# Designing a minibinder for phosphoglycolate phosphatase

Our target is phosphoglycolate phosphatase from Gammaproteobacteria.

Target sequence: MDIRAVLFDLDGTLVDTLPDIAWCLNHVLSLHGLRTLQPDEVRGMIGGGVAAMLERAAVGLDAEQRQRLHDDYSSCYHDNLVRRSRVFPGCIGLIERIADKGLPMAVVTNKAHTLAERVVQGLLPAQQFAAVLGHRPGERLKPAPDIALQAAERLGIDPGHCLFVGDTPVDLLTAKAAGMPAAAVGWGYGEWQALLEQRPQFHCQQPLQLLRALRPEQVRHCASQSATPIGSL

Starting binder: MKMSEEEFEEFKKNYRKVLEKVRKKLGFKTLEELKKYVLDLDVYEGRDGKYKVEVFLNPPGYPDEISVKVIVEKSEAPIFALFLASR

The predicted pose of the binder on its target:
Amino acid sequence: MDIRAVLFDLDGTLVDTLPDIAWCLNHVLSLHGLRTLQPDEVRGMIGGGVAAMLERAAVGLDAEQRQRLHDDYSSCYHDNLVRRSRVFPGCIGLIERIADKGLPMAVVTNKAHTLAERVVQGLLPAQQFAAVLGHRPGERLKPAPDIALQAAERLGIDPGHCLFVGDTPVDLLTAKAAGMPAAAVGWGYGEWQALLEQRPQFHCQQPLQLLRALRPEQVRHCASQSATPIGSL
Amino acid sequence: MKMSEEEFEEFKKNYRKVLEKVRKKLGFKTLEELKKYVLDLDVYEGRDGKYKVEVFLNPPGYPDEISVKVIVEKSEAPIFALFLASR
Repeated sequence: MDIRAVLFDLDGTLVDTLPDIAWCLNHVLSLHGLRTLQPDEVRGMIGGGVAAMLERAAVGLDAEQRQRLHDDYSSCYHDNLVRRSRVFPGCIGLIERIADKGLPMAVVTNKAHTLAERVVQGLLPAQQFAAVLGHRPGERLKPAPDIALQAAERLGIDPGHCLFVGDTPVDLLTAKAAGMPAAAVGWGYGEWQALLEQRPQFHCQQPLQLLRALRPEQVRHCASQSATPIGSL
Repeated sequence: MKMSEEEFEEFKKNYRKVLEKVRKKLGFKTLEELKKYVLDLDVYEGRDGKYKVEVFLNPPGYPDEISVKVIVEKSEAPIFALFLASR
């Protein structure tokens, strides 16, 4: 199977957004007289969207309290989107190498669409992405396949030739539902063993390892069976 | 192995030329020292129409895997592709 396009999750895959998310979440929790959270606790809440994060972060709120918390968080994050966030080491180089190979790329994220565009414009080589798709009201969130299929359509590439790259089980489930091969990355927010249990076609601990997955033979066979290691030549 | 003896010798000759360029770029004194850190290679035609051999390495002094791209002649690329297909 030949990979002809690459679809990336944003948070925890290309950009380390946890510092800004955690700061805004804790700022708002404190303003509401609620317990603040350690970064590792917040890390486990990222990927399912803002409502899911807040439900886990602040239990026992009624609907009005939850809406006020949501509005305050969203306002805080809107104003503090890219203060502490950084591209993961190696990802700029990865994007440039994929582009050099002539493969179109897209961003596919549960982050609100306008915020996803701002993160990409502010931190990434935005011109290298043929599409940036974030969550819009009325659309289903990942792991529903809808947004991934929209990206494939925008790129004009059959889903079976789109590699979906993500750091959480949500991404791998999205790829499966969309009929896409998947690559799990080990530098993001998901638990590595939980990712491997989803049996992705590829799994990478470092960004440049993904380039080896883009070779035609490697897409079909994740384990090497070479008789002679290249380094011994 | 699918490669003939002549094809494999051609590969090794061209591979050595590529590694010498990588050696110079990374500052290794010998090819033998560089080879200890070579993990894999790839060959492709870039968007600029140039043929490239990309060498993946994990040398000391780098926290993560790196790669070095070497531009090769169009006539040289097929032997790398044959090697990759044959392993």

Every structure and binding outcome here is a computational prediction, and none has been measured.

## The binder's loops and strands

We begin with E to R at position 65, in a binder loop. The starting design, our first reference, cannot be placed reliably on the target, so E65 has no known partners. This mutant should bind less avidly than the reference. Its placement is also uncertain, so contacts cannot tell us why, and we keep E65.

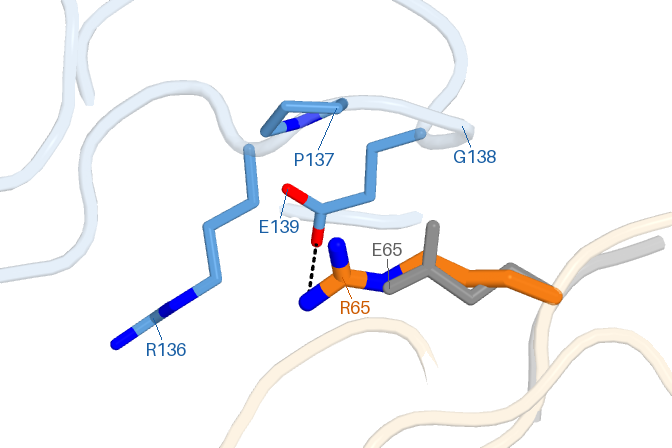
E to R at position 65 near target R136, P137, G138 and E139, with the old binder laid onto the new pose, the old side chain gray, the new one orange and target residues blue. Each close-up shows one of several predicted models, with close polar atoms joined by dashes; the text goes by what most predictions agree on, which may be fewer bonds.

Next come E to S at position 54 in strand 2, S to D at 67 in strand 3, and R to N at 87, the binder's end. Again, the old residues have no assignable contacts. The complex is likely tighter, and this mutant becomes the reference. D67 lies against target R97 and L208 and forms a salt bridge with R97. N87 grazes target C222, A227 and T228, while S54 finds no lasting partner. The salt bridge is a plausible contributor, but we cannot separate the substitutions.

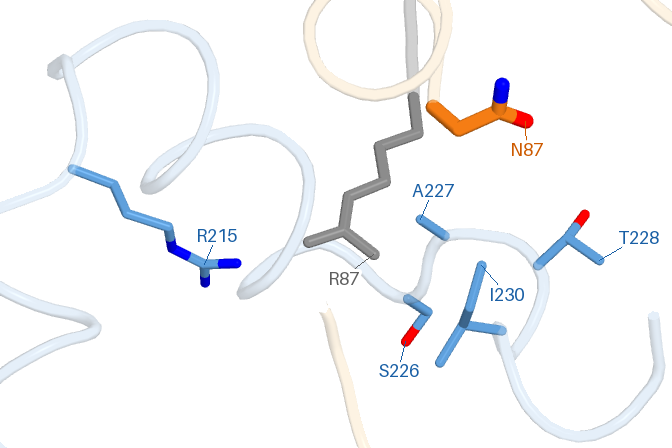
R to N at position 87, with target R215, S226, A227, T228 and I230.

Now take D to L at position 64, where the loop aspartate rests against target Q206. Predicted binding goes up sharply, and we carry L64 forward. Leucine keeps Q206 and also reaches target P89. A nonpolar side chain probably suits the proline ring and avoids the cost of partly burying a charge.

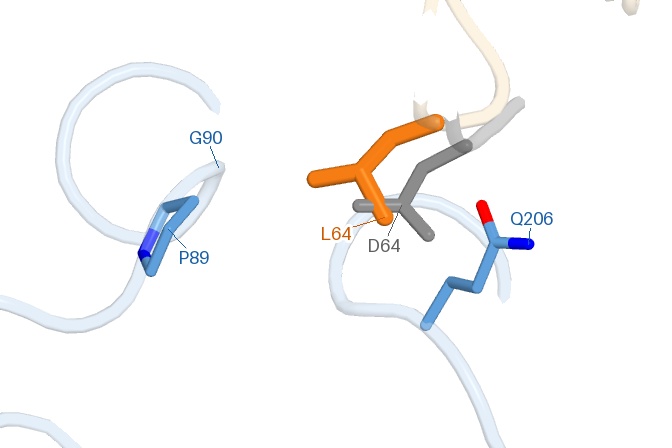
D to L at position 64, with target P89, G90 and Q206.

## The target's C-terminal stretch and D100

This mutant combines D to F at position 40 in strand 1 with L to I at 84 and S to N at 86 in helix 3. D40 forms salt bridges with target R212 and R215, L84 touches target V219, and S86 brushes target C222. According to the model, binding decreases, so the reference stands. F40 still touches R212 but cannot pair with its charge, I84 keeps V219, and N86 has no stable contact. Binder N87 also loses a backbone hydrogen bond to target S226. The missing salt bridges are the natural suspect, though untested alone.

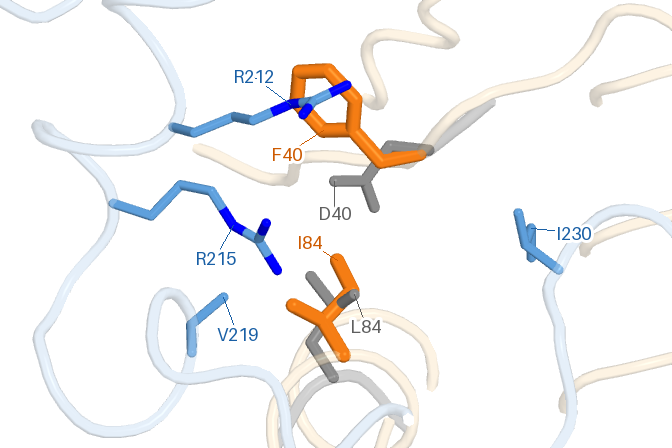
D to F at position 40 and L to I at 84, with target R212, R215, V219 and I230.

In helix 1, we try Y to W at position 15. The tyrosine sits against target I230 and L233 and hydrogen bonds to the I230 backbone. Predicted engagement persists essentially unchanged, and we retain Y15. Tryptophan covers the same residues without that bond, and binder N87's backbone bond to target S226 disappears. Either aromatic ring seems adequate here.

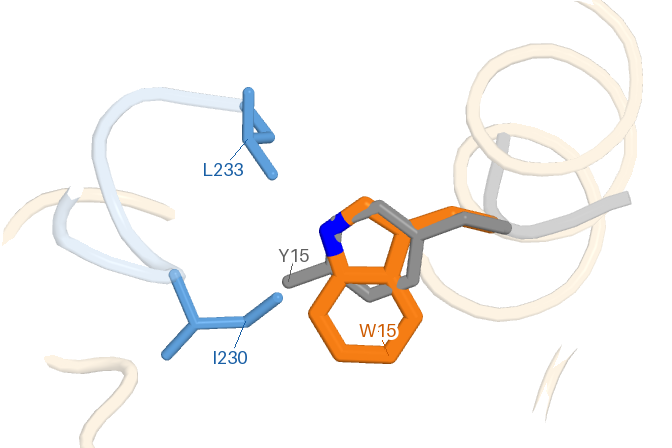
Y to W at position 15, with target I230 and L233.

Consider K to N at position 52 in strand 2, where lysine forms a salt bridge with target D100. The computed result is much weaker binding, so K52 stays. The short, neutral asparagine holds no contact. Binder R47 also leaves target A99, and binder L84 leaves target V219. Binder D48 no longer sits near D100, but that relief from repulsion apparently cannot replace the salt bridge.

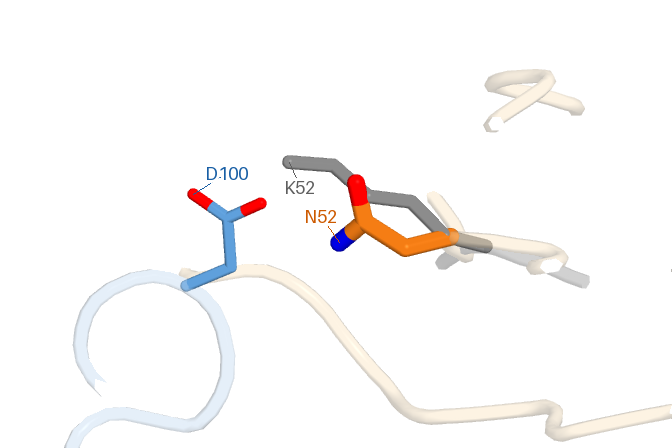
K to N at position 52, with target D100.

Then we have K to R at position 35 in helix 2. The lysine lies along target L233 and hydrogen bonds to its backbone. This mutant should bind about as avidly as the reference, which we keep. Arginine reproduces both interactions, as one long, positive side chain often can for another, although binder N87 again loses its backbone bond to target S226.

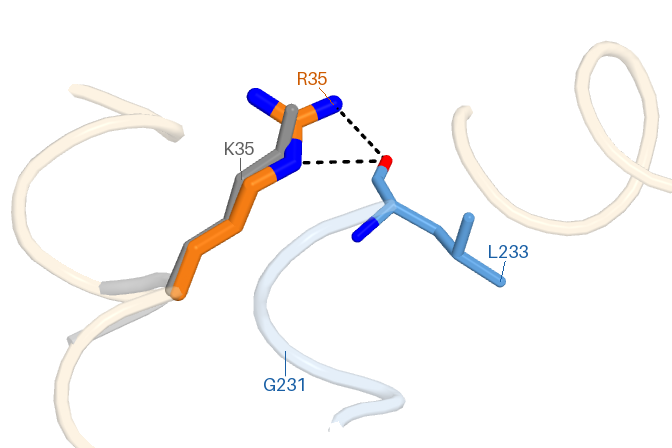
K to R at position 35, with target G231 and L233.

## The loop facing target Q206

We return to the loop with E to M at position 65. The glutamate touches and hydrogen bonds to target Q209, forms a salt bridge with target R212, and bonds through its backbone to target Q206. The complex is likely tighter, and M65 joins the reference. Methionine gives up the side chain's polar interactions, keeps the backbone bond, and lies across target L208 and Q209. Elsewhere, binder D42 gains a salt bridge with target R215 and binder K52 settles against target D100, while N87's backbone bond to target S226 goes. Covering L208 may be worth more than the glutamate's charge pairing.

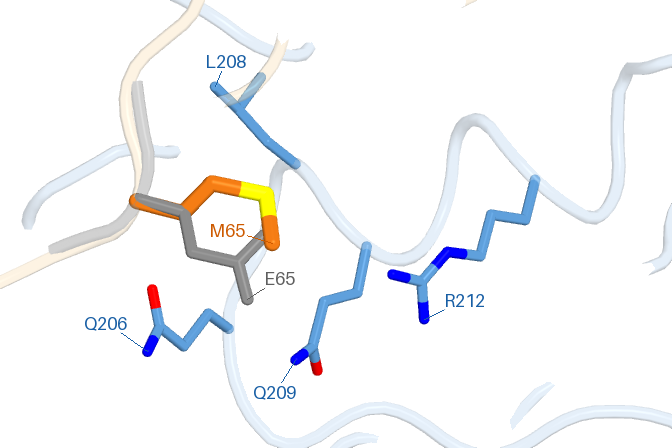
E to M at position 65, with target Q206, L208, Q209 and R212.

What about M to T at position 65, replacing that methionine on target L208 and Q209? Predicted binding drops steeply, and we stay with M65. Threonine keeps the backbone bond to target Q206 and adds a side-chain bond to it, but loses L208 and Q209. Binder R47 gains hydrogen bonds to target A99 and D100, while binder K52 fits less closely against D100. With arginine also unfavorable earlier, this position seems to prefer a side chain that is both long and nonpolar.

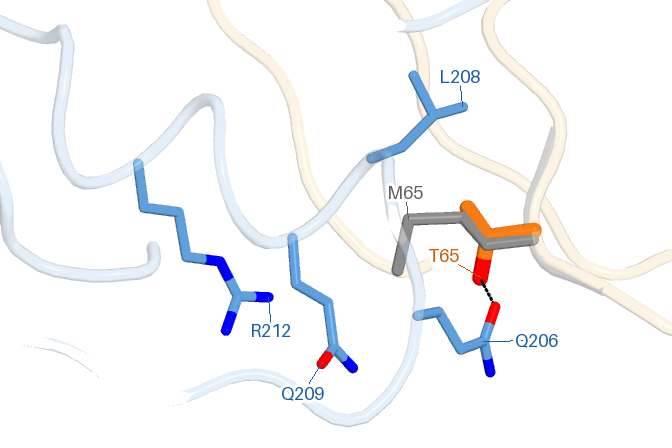
M to T at position 65, with target Q206, L208, Q209 and R212.

## The surfaces around target D100 and I230

In strand 1, we pair L to I at position 41 with Y to T at 44. L41 touches target I230 and bonds through its backbone to target R215. Y44 lies against target R97, D100 and K101 and hydrogen bonds to D100. According to the model, binding decreases greatly, and we keep neither substitution. The mutant has no dependable placement. Losing the broad tyrosine ring could explain this, but isoleucine's different branching may also matter.

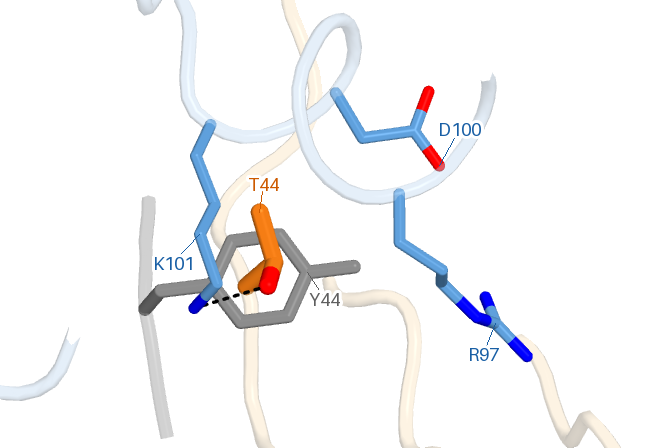
Y to T at position 44, with target R97, D100 and K101.

We revisit Y to W at position 15 in the M65 reference, where tyrosine touches target I230 and L233 without the earlier hydrogen bond. Predicted engagement remains about the same, so Y15 stays. Tryptophan keeps both partners, and binder F11 now reaches I230, an extra contact that seems to add little.

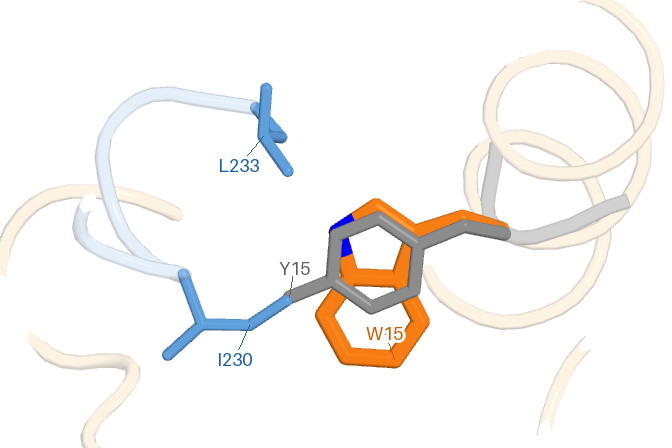
Y to W at position 15, with target I230 and L233.

Now combine Y to W at position 15 with K to I at 69 in strand 3. Y15 touches target I230 and L233. K69 forms a salt bridge with target D100 but also presses against the like-charged target R97. Computed binding is tighter, and both substitutions enter the reference.

W15 keeps its partners, and I69 rests on R97 without the repulsion or the salt bridge. Binder F11 gains target I230 as binder V38 loses it. At target D100, binder R47 adds a backbone hydrogen bond and binder K52 fits less closely. Since W15 alone made little difference, I69 probably drives the gain, perhaps by removing a positive charge beside R97.

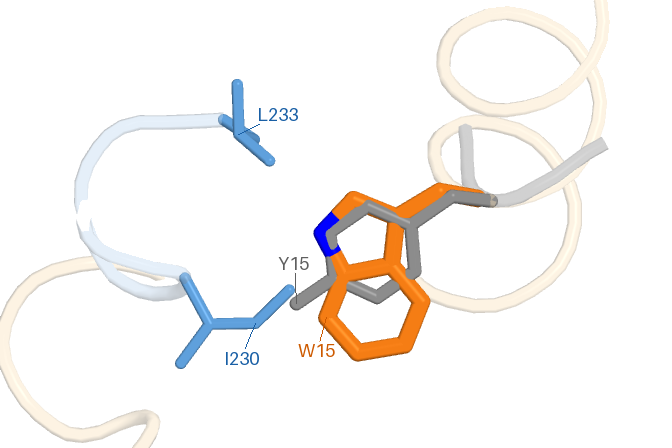
Y to W at position 15, with target I230 and L233.

The next mutant carries Y to S at position 44, R to T at 47 and I to N at 66. Y44 touches target D100 and K101 and hydrogen bonds to D100. R47, in a loop, lies against target A99 and D100 and bonds to D100 through its backbone, while I66, in strand 3, only skims target L208. This mutant should bind far less avidly, so the reference holds. It cannot be positioned with confidence. Shortening two side chains around D100 is a plausible cause, though we cannot apportion the loss.

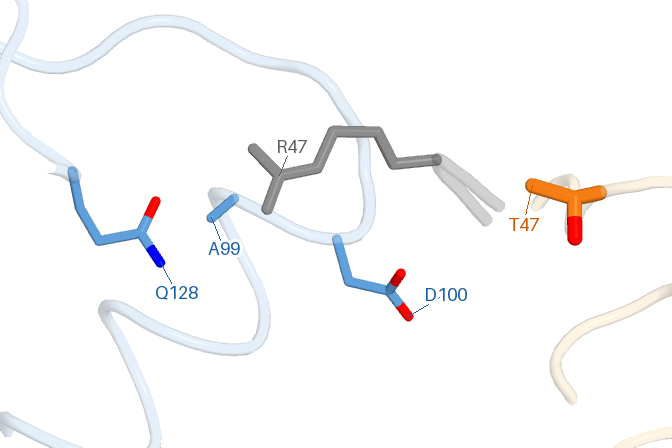
R to T at position 47, with the mutant laid onto the earlier design's pose beside target A99, D100 and Q128.

Here we make K to R at position 52 and I to L at 66. K52 has its salt bridge with target D100, and I66 skims target L208. The complex is likely looser, and we keep the reference. R52 preserves the bridge and rests against D100, and L66 still only brushes L208. Binder R47 loses a backbone hydrogen bond to D100, and binder D48 moves away from that like charge. The bulkier arginine may disturb this loop, but L66 could share responsibility.

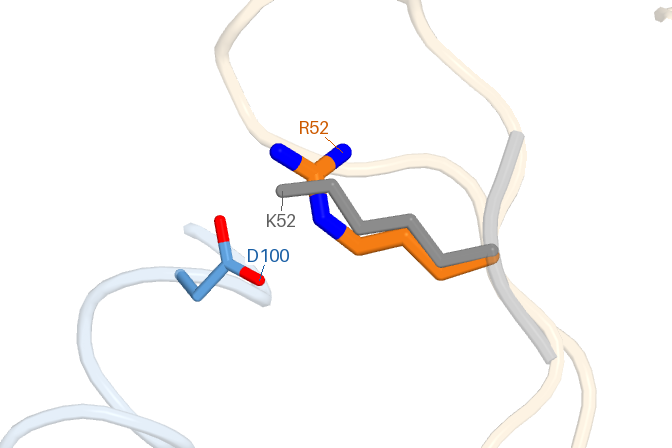
K to R at position 52, with target D100.

We turn to Y to Q at position 44 alone, replacing the ring that touches target D100 and K101 and hydrogen bonds to D100. Predicted binding falls sharply, and Y44 stays. The model no longer settles on a placement. Glutamine can hydrogen bond too, so the ring's shape and breadth probably matter, consistent with the mutants containing threonine or serine here.

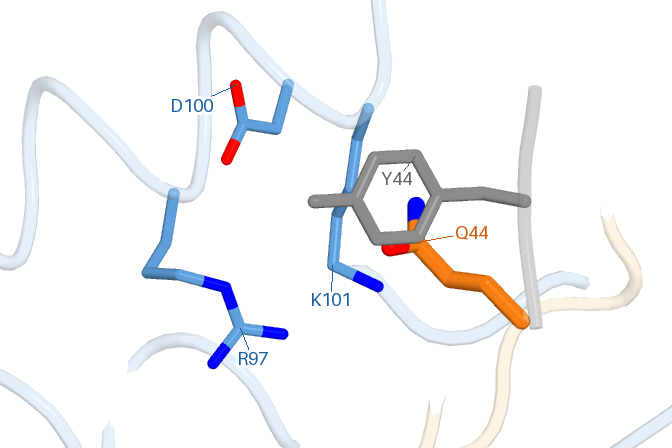
Y to Q at position 44, with target R97, D100 and K101.

## The whole interface

The best design carries W15, S54, L64, M65, D67, I69 and N87. It has a confidently modelled interface and is predicted to bind far better than the start.

Final binder: MKMSEEEFEEFKKNWRKVLEKVRKKLGFKTLEELKKYVLDLDVYEGRDGKYKVSVFLNPPGYPLMIDVIVIVEKSEAPIFALFLASN

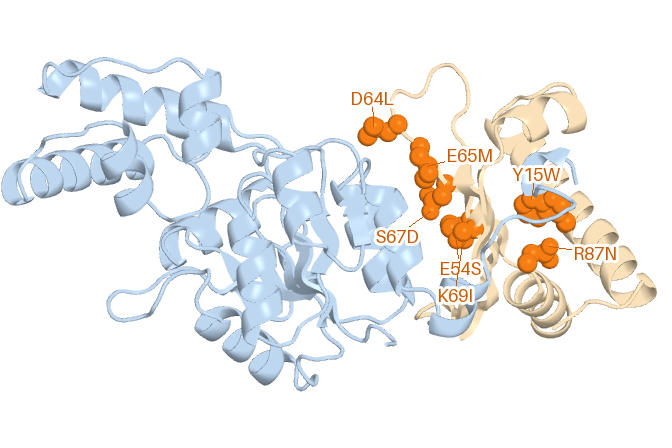
The final complex, with the target pale blue, the binder pale orange and side chains that differ from the start as orange spheres.

So what does this target want? Around its D100 and K101, the predictions favor tyrosine at binder position 44 and lysine at 52, with R47 alongside. Near target R97, they favor a nonpolar side chain at 69 over lysine. Binder D67 pairs with R97, and binder D40 and D42 with target R215, though none of these acids was tested alone.

In the binder's loop, the predictions favor hydrophobic reach: leucine at 64 for target P89, and methionine at 65 for target L208 and Q209. Target I230 and L233 meet a largely aromatic surface formed by binder F8, F11, W15 and F83. This region appears more tolerant, accepting Y or W at 15 and K or R at 35.

Above all, the predictions favor avoiding a short polar residue at 52 or 65, a return to aspartate at 64, and the loss of the tyrosine ring at 44.